Client: The target is an SCP domain-containing protein from Schistosomatidae: MGLSANTLNKEAIRAHNDLRALHGCPKIQYDSKLASDAQKWAENLAKKGYLQHSQADGYGENLAFQMSTAGASLKGHEATRNWYDEIKKHDFSGQNQPGTGHFTQVIWKSTKRAGFGAAKSSDGMKIYVVGRYKPAGNVIGRYAENVPRPKKAAPPVDEYNKKYTSESRCSIL

The starting minibinder is: MDDDLELLIQDVLSPEARDSPGLRVELRSPDSVDLVFEDGTVRTLSLDPDNPEPSATFRDSAGNEIFAVLRRR

Structure prediction before any mutation:
């Protein structure tokens, strides 16, 4: 395992559902098979040393990557927000979404389940995050019904991040 | 190094694509990185005072759109 799969998935699923609620989309559920498969793919990417989509059939897949010379760290809520922030350039009237497919998958109304994996390179400077979704989003012709306009704006990134950090800090102390 | 150099990349599977050719990241200098695509193409992102968060959108050979941003943290 290498990273805490439980924490990653709890943070990512919660972040997805917080953001989906802004759009009136139903909650997605954690799926342990999607998460296990996402984790295996993330470990493969970290071992091979490059970013690449899997040959997923019937899944949506979002990838996030960070390199940091101080040591990579990309948490589930952070990867989710980075994907979601493509909303800034999204065209809600369109039936195709060049350049905003990460955002549209995050809030895809008919997606029911998701699972996430993450793995670091051996030197700790790179992290690969894999999100898998079922049913897959980003179906051409289905964007208007699955990507509703937001009812509220997401909070500023600093405020958003504090929501997840504060709850983690309070669990024992 | 006193400062953290950070590269973020996002890549989403296109509905029409069944895979992606892949890319790797190489640190080129304290202020720059190379994105090296499987076909041998190299894209460089470099910091400078006038461009402290350089970003780029790339399209791989399968048509997937990749976004990358480099910054000092």
């Amino acid at each position: 395992m290498g990273l805490s799969a439980n924490t990653l998935n709890k943070e990512a699923i919660r972040a997805h559902n917080d953001l989906r609620a802004l759009h009136g989309c139903p909650k997605i559920q954690y799926d342990s098979k999607l998460a296990s498969d996402a984790q295996k793919w993330a470990e493969n990417l970290a071992k091979k040393g490059y970013l690449q989509h899997s040959q997923a059939d019937g899944y949506g897949e979002n990838l996030a990557f960070q390199m940091s010379t101080a040591g990579a760290s990309l948490k589930g809520h952070e990867a989710t927000r980075n994907w979601y922030d493509e909303i800034k350039k999204h065209d809600f009237s369109g039936q195709n979404q060049p350049g905003t497919g990460h955002f549209t998958q995050v809030i895809w109304k008919s997606t029911k389940r998701a699972g996430f994996g993450a793995a670091k390179s051996s030197d700790g400077m790179k992290i690969y995050v894999v999100g898998r979704y079922k049913p897959a989003g980003n179906v051409i012709g289905r964007y208007a019904e699955n990507v509703p306009r937001p009812k509220k704006a997401a909070p500023p990134v600093d405020e958003y991040n504090k929501k997840y950090t504060s709850e983690s800090r309070c669990s024992i102390l | 190094m006193d400062d953290d150099l950070e590269l973020l990349i996002q890549d989403v599977l296109s509905p029409e694509a069944r895979d992606s050719p892949g890319l790797r990241v190489e640190l080129r200098s304290p202020d720059s990185v190379d994105l090296v695509f499987e076909d041998g193409t190299v894209r460089t992102l470099s910091l400078d005072p006038d461009n402290p968060e350089p970003s780029a959108t790339f399209r791989d050979s399968a048509g997937n759109e990749i976004f990358a941003v480099l910054r000092r943290r």

Consultant: However plausible, the structures and binding effects here are all computed, and none is measured.

Client: Binder Glu6 hydrogen-bonds to target Gln66, Pro15 lies against target Asn138 and Ile140, and Leu23 against target Leu51. Is Glu6His/Pro15Gln/Leu23Val harmful or helpful?

Consultant: Harmful, by prediction. His6 keeps its bond, but Gln15 leaves target Asn138 and Val23 retains only its backbone bond to Leu51. Binder Asp11 also loses bonds to target His53 and Leu63, suggesting a looser fit.

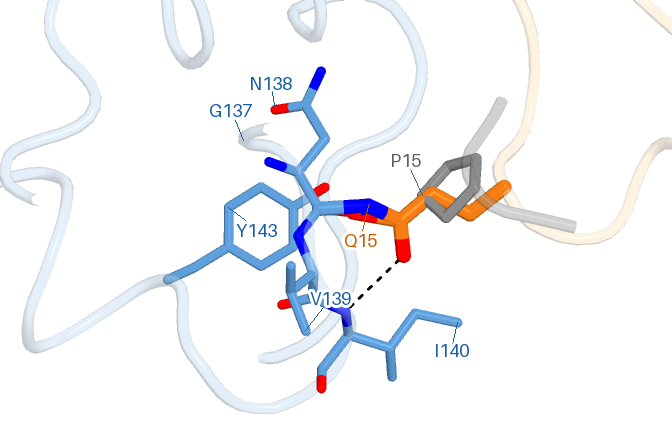
Pro15Gln near target Asn138 and Ile140, with the old side chain gray, the new one orange and the target blue. Throughout, dashed lines are the polar contacts of just the one model drawn; the text follows the consensus of the predictions, so the two can differ.

Client: Binder Leu5 contacts target Met67 and Thr69, and Arg24 rests on target Tyr50. Is Leu5Lys/Pro15Gly/Arg24Gln a stronger binder, weaker or unchanged?

Consultant: Much weaker in the predictions, with no reliable placement. Glycine may slacken a loop that proline stiffens, but the other substitutions could also contribute.

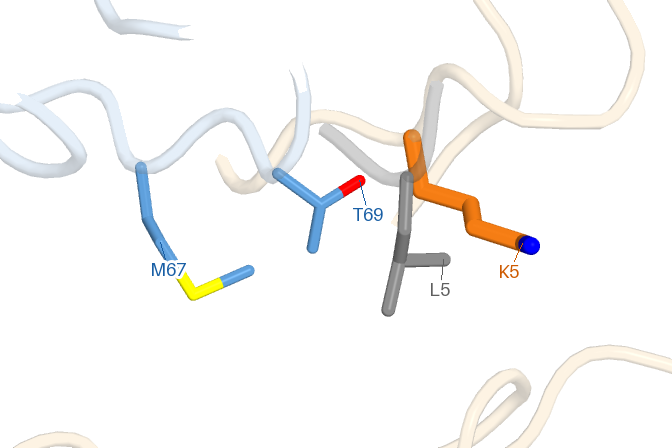
Leu5Lys, overlaid on the template's pose, near target Met67 and Thr69.

Client: Binder Leu47, in a loop, and Thr57, in a strand, make no lasting target contact. Does Leu47Arg/Thr57Ala do anything to binding?

Consultant: Yes, it strengthens predicted binding, and this variant becomes the template. Neither new residue engages the target, so any effect is probably indirect. Binder Asn64 now meets target His53, and Glu65 bonds to target Gly101's backbone, though some hydrogen bonds elsewhere disappear.

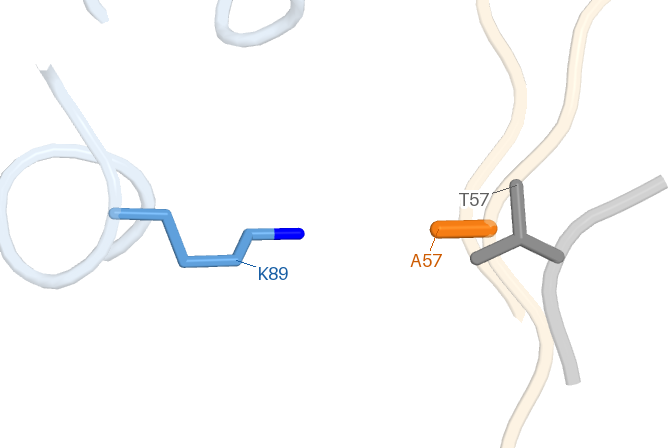
Thr57Ala with target Lys89.

Client: Binder Val25 sits against target Phe65. Would Glu6Thr/Pro15Leu/Val25Phe, which also alters the contacts with target Gln66 and Asn138, hold more firmly?

Consultant: No, far less firmly, as modelled. Phe25 adds contact with target Leu51, and Leu15 trades target Ile140 for Val139. Thr6, perhaps too short, loses the hydrogen bond to Gln66.

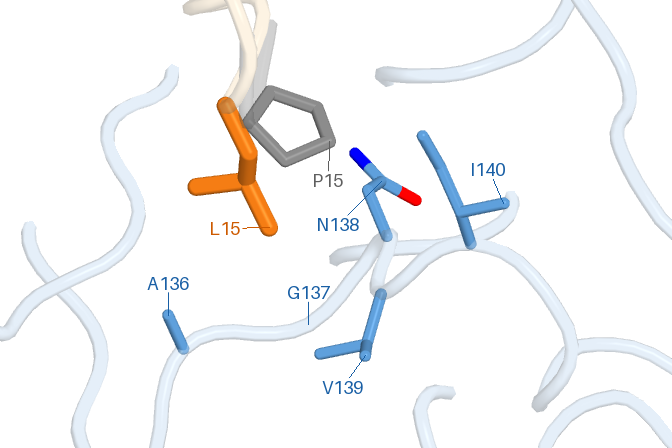
Pro15Leu beside target Asn138, Val139 and Ile140.

Client: Binder Arg18 grazes target Gln55, while Glu65 contacts target Gly99 and Gly101. Does Arg18Gln/Glu65Tyr help or harm?

Consultant: It is predicted to harm. Gln18 remains peripheral, and Tyr65 touches Gly99 but loses the Gly101 bond. A carboxylate probably suits that loop's backbone better than a ring.

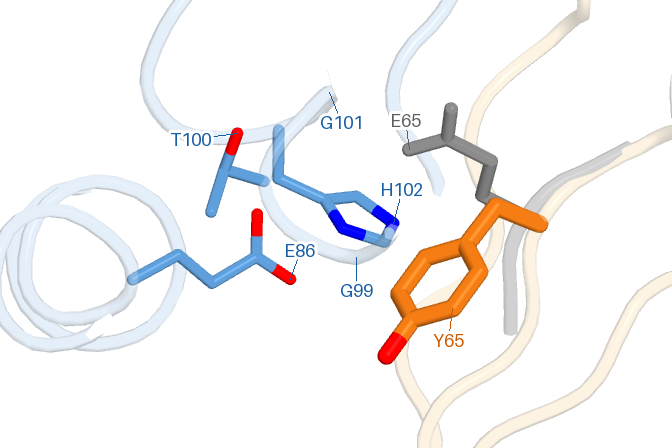
Glu65Tyr beside target Gly99 and Gly101.

Client: Binder Asp4 bonds to target Ser68, Thr69 and Ala70, and Leu7 nestles against target Phe65 and Met67. Where does Asp4Ala/Leu7Trp fall: stronger, weaker or unchanged?

Consultant: Weaker, computationally. Alanine cannot make aspartate's side-chain bonds, and Trp7 keeps only its backbone bond to Met67. The large ring may fit this hydrophobic patch poorly.

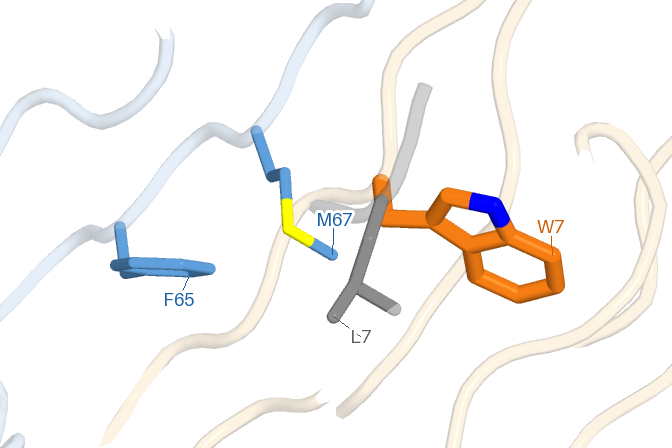
Leu7Trp with target Phe65 and Met67.

Client: Does Asp4Leu/Glu65Trp, replacing the binder's acids at target Thr69 and Gly101, affect binding?

Consultant: Yes, predicted binding falls sharply, and no convincing complex emerges. Both substitutions put hydrophobic bulk where carboxylates accepted hydrogen bonds, a plausible cause.

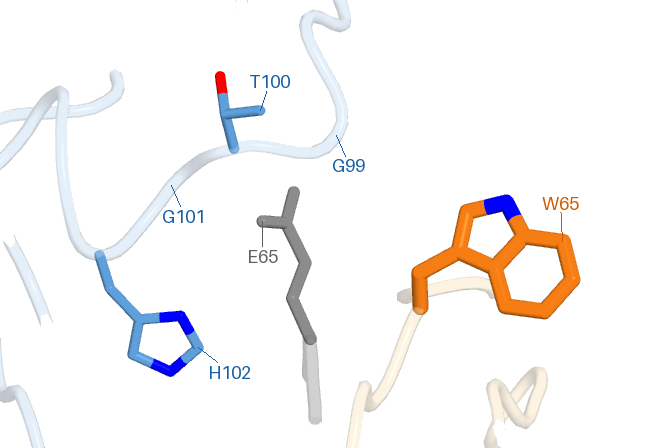
Glu65Trp, overlaid on the template's pose, near target residues Gly99 to His102.

Client: Binder Leu5 and Leu23 make backbone bonds to target Thr69 and Leu51, respectively. Would Leu5Ser/Leu23Trp grip more tightly?

Consultant: No, the expected grip is much looser. Ser5 only skims the target. Trp23 keeps its contacts, but binder Ile9 loses Leu51 and Ser20 loses target His53, so the ring may displace its neighbours.

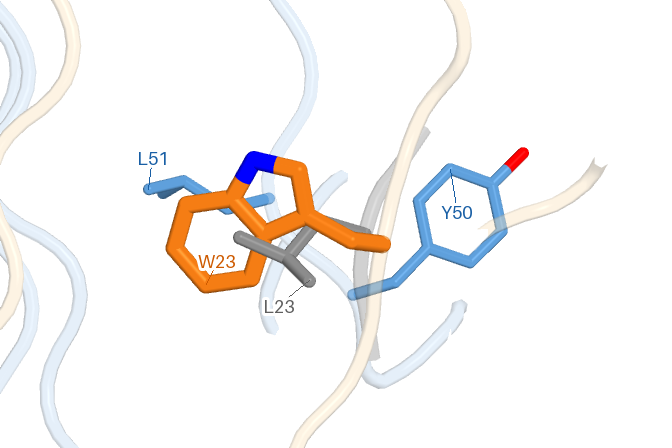
Leu23Trp beside target Tyr50 and Leu51.

Client: Binder loop residues Pro21 and Gly22 both brush target Gln52. Is Pro21Leu/Gly22Glu helpful or harmful?

Consultant: Probably harmful, though the prediction is uncertain. Leu21 stays marginal, while Glu22 gains a hydrogen bond to target Tyr50. Losing proline and glycine might disturb the loop's shape enough to offset that.

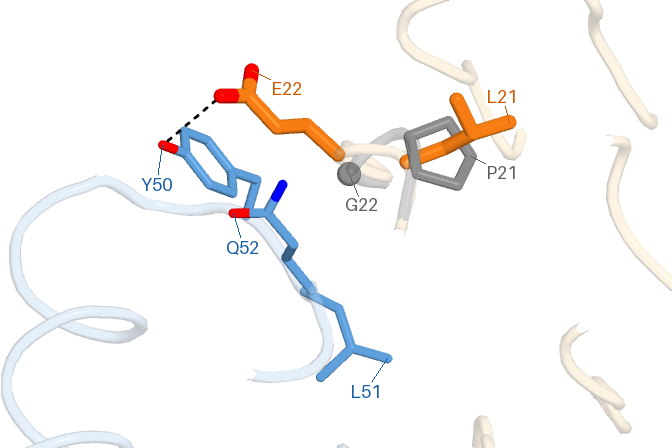
Pro21Leu/Gly22Glu near target Tyr50, Leu51 and Gln52.

Client: Binder Leu7 touches target Phe65 and Met67; Glu26 and Ser61 have no steady partner. Is Leu7Ile/Glu26Arg/Ser61Ala stronger, weaker or the same?

Consultant: A stronger predicted binder, and the new template. Ile7 keeps Met67 but leaves Phe65, binder Val25 gains Met67, and Arg26 and Ala61 remain unengaged. Isoleucine's liking for strands may help, although no substitution can be credited alone.

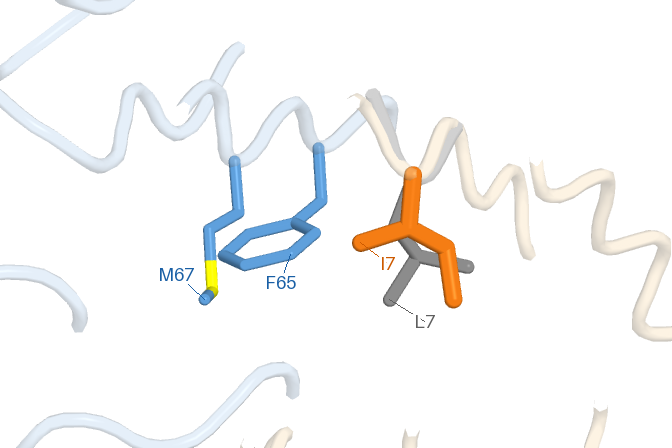
Leu7Ile with target Phe65 and Met67.

Client: Binder Glu65 now bonds to the backbone of target Gly99, Thr100 and Gly101, but lies near target Glu86, a like charge. Glu6 still bonds to target Gln66. Does Glu6Leu/Glu65Tyr change anything?

Consultant: Yes, it greatly weakens computed binding, leaving no trustworthy pose. The glutamates' hydrogen bonds may matter more than that repulsion.

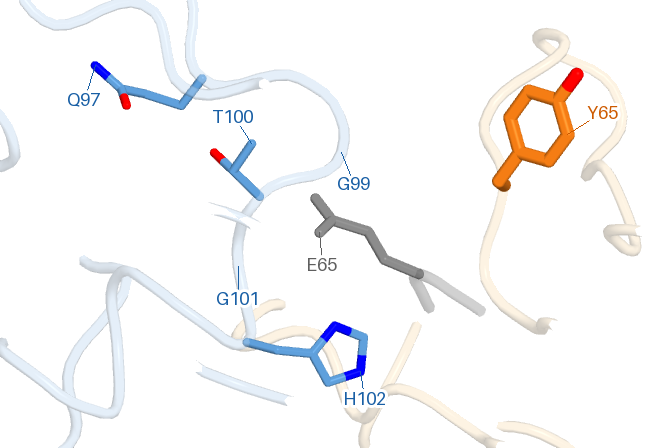
Glu65Tyr, overlaid on the template's pose, near target Gly99, Thr100 and Gly101.

Client: Binder Ile9 contacts target Leu51 and Phe65, Asp19 bonds to target Gln55, and Arg24 lies on target Tyr50. Would Ile9Met/Asp19Glu/Arg24Gly hold on better?

Consultant: No, far less well, by prediction. Met9 preserves its contacts, but Glu19 loses the hydrogen bond and Gly24 hardly reaches Tyr50. Glycine may also destabilize the binder's second strand.

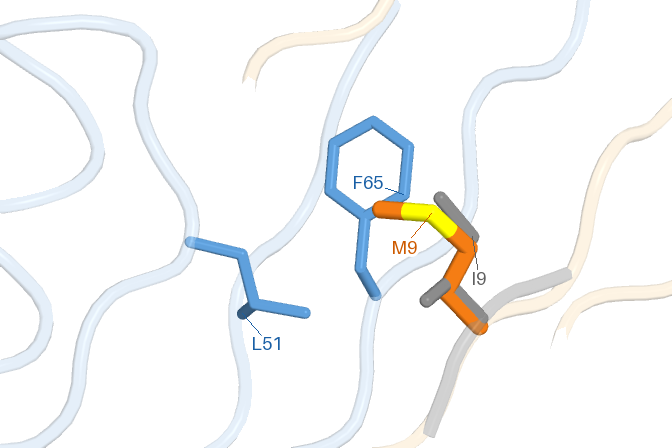
Ile9Met with target Leu51 and Phe65.

Client: Binder Leu8 touches target Gln66, Leu13 target His53 and Glu61, and Leu23 target Leu51. Does Leu8Phe/Leu13Val/Leu23Val harm or help the complex?

Consultant: The modelled harm is large. Phe8 additionally reaches target Leu74 and Asn82, and Val23 keeps Leu51 this time. Val13 loses Glu61, backbone bond included, perhaps because branching near the backbone fits poorly there.

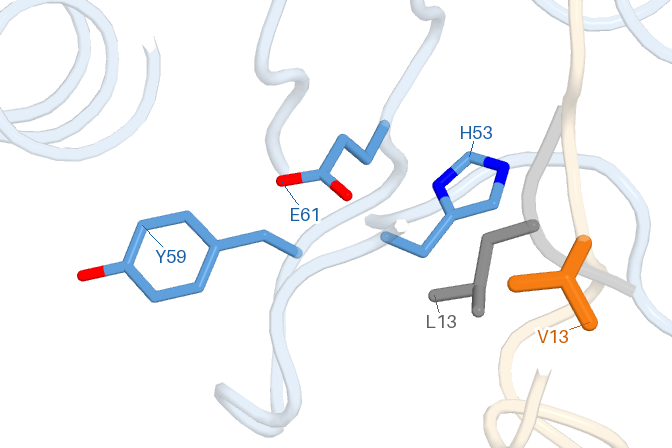
Leu13Val near target His53 and Glu61.

Client: Binder Leu13 and Asn64 both touch target His53, while Leu23 covers target Leu51. How would you class Leu13Phe/Leu23Glu/Asn64Leu: stronger, weaker or unchanged?

Consultant: Much weaker, as computed, with no dependable binding arrangement. Extra bulk may crowd His53, and a charge is probably unwelcome against Leu51.

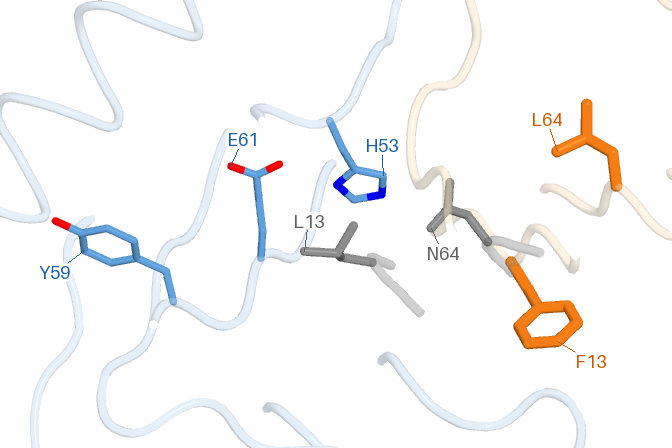
Leu13Phe/Asn64Leu, overlaid on the template's pose, near target His53 and Glu61.

Client: Binder Leu13 contacts target His53 and Glu61, Arg18 skims target Gln55, and Leu27 skims target Met67. Does Leu13Ser/Arg18Gln/Leu27Glu make any difference?

Consultant: Yes, predicted binding strengthens, making this the template. Ser13 keeps the backbone bonds and adds a side-chain bond to Glu61's backbone, so a small polar residue may suit this spot. Glu27 settles against Met67, and Gln18 stays peripheral. Binder Leu5 loses its bonds to target Thr69, so these appear dispensable.

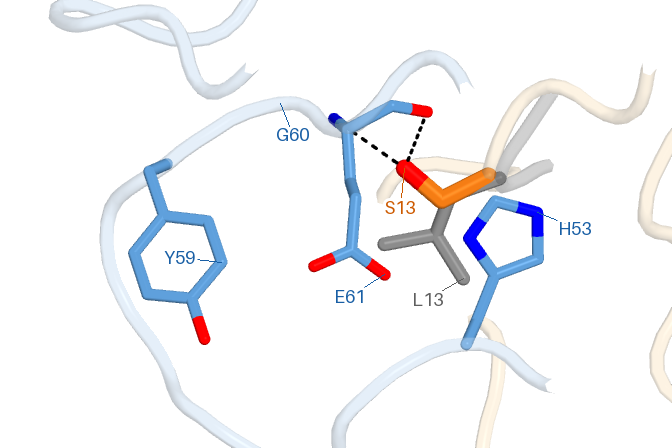
Leu13Ser with target His53 and Glu61.

Client: Binder Leu8 leans on target Gln66, and Pro15 on target Asn138. Would Leu8His/Pro15Val bind more firmly?

Consultant: No, far less firmly in the predictions, with no credible pose. Every variant replacing Pro15 fares worse, hinting that its rigidity matters, though it never changes alone.

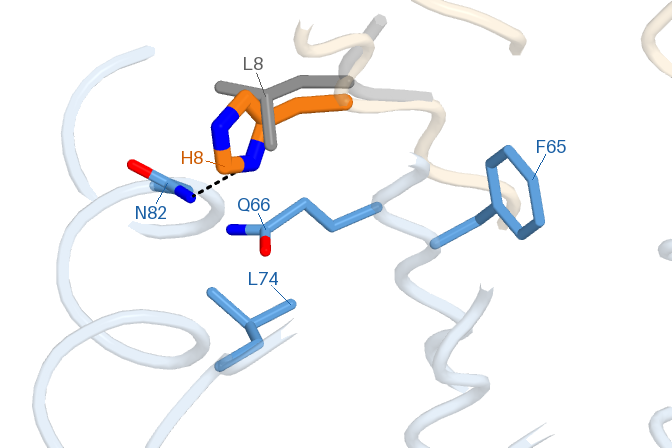
Leu8His, overlaid on the template's pose, near target Gln66, Leu74 and Asn82.

Client: Which design comes out best?

Consultant: The template carrying Leu7Ile/Leu13Ser/Arg18Gln/Glu26Arg/Leu27Glu/Leu47Arg/Thr57Ala/Ser61Ala. It is predicted to bind far better than the start, with a confidently modelled interface: MDDDLEILIQDVSSPEAQDSPGLRVRERSPDSVDLVFEDGTVRTLSRDPDNPEPSAAFRDAAGNEIFAVLRRR

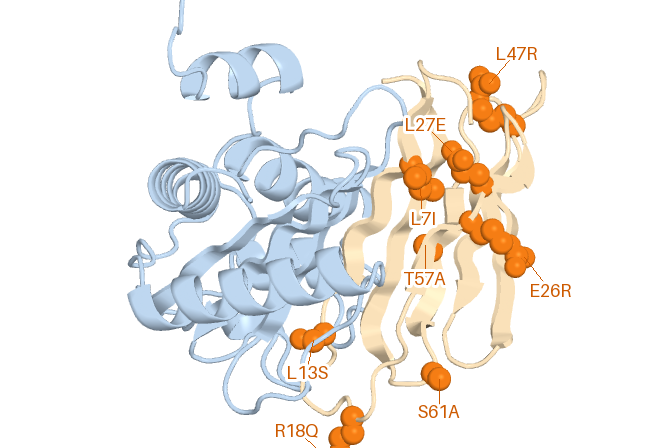
The final complex, with the target pale blue, the binder pale orange and the substituted side chains as orange spheres.

Client: What does this target want from a binder?

Consultant: The predictions favor a strand whose backbone pairs with target Leu63, Phe65 and Met67 through binder Asp11, Ile9 and Ile7. Binder Gln10, Asp11 and Val12 engage target His102, with Asp11 also bonding to His53. Medium-sized aliphatic residues at binder positions 7, 9, 23 and 25 cover target Leu51, Phe65 and Met67.

Around that core, they favor a hydrogen-bonding residue at binder position 6 alongside Leu8 for target Gln66, serine at 13 for target Glu61, proline at 15 for target Asn138, arginine at 24 for target Tyr50, and glutamate at 65 for the target's Gly99 to Gly101 loop.

They disfavor aromatic rings at binder positions 7, 8, 13, 23, 25 and 65, hydrophobic replacements for Asp4 or Glu6, and glycine at 15 or 24. Because the substitutions always come in groups, each preference remains an inference.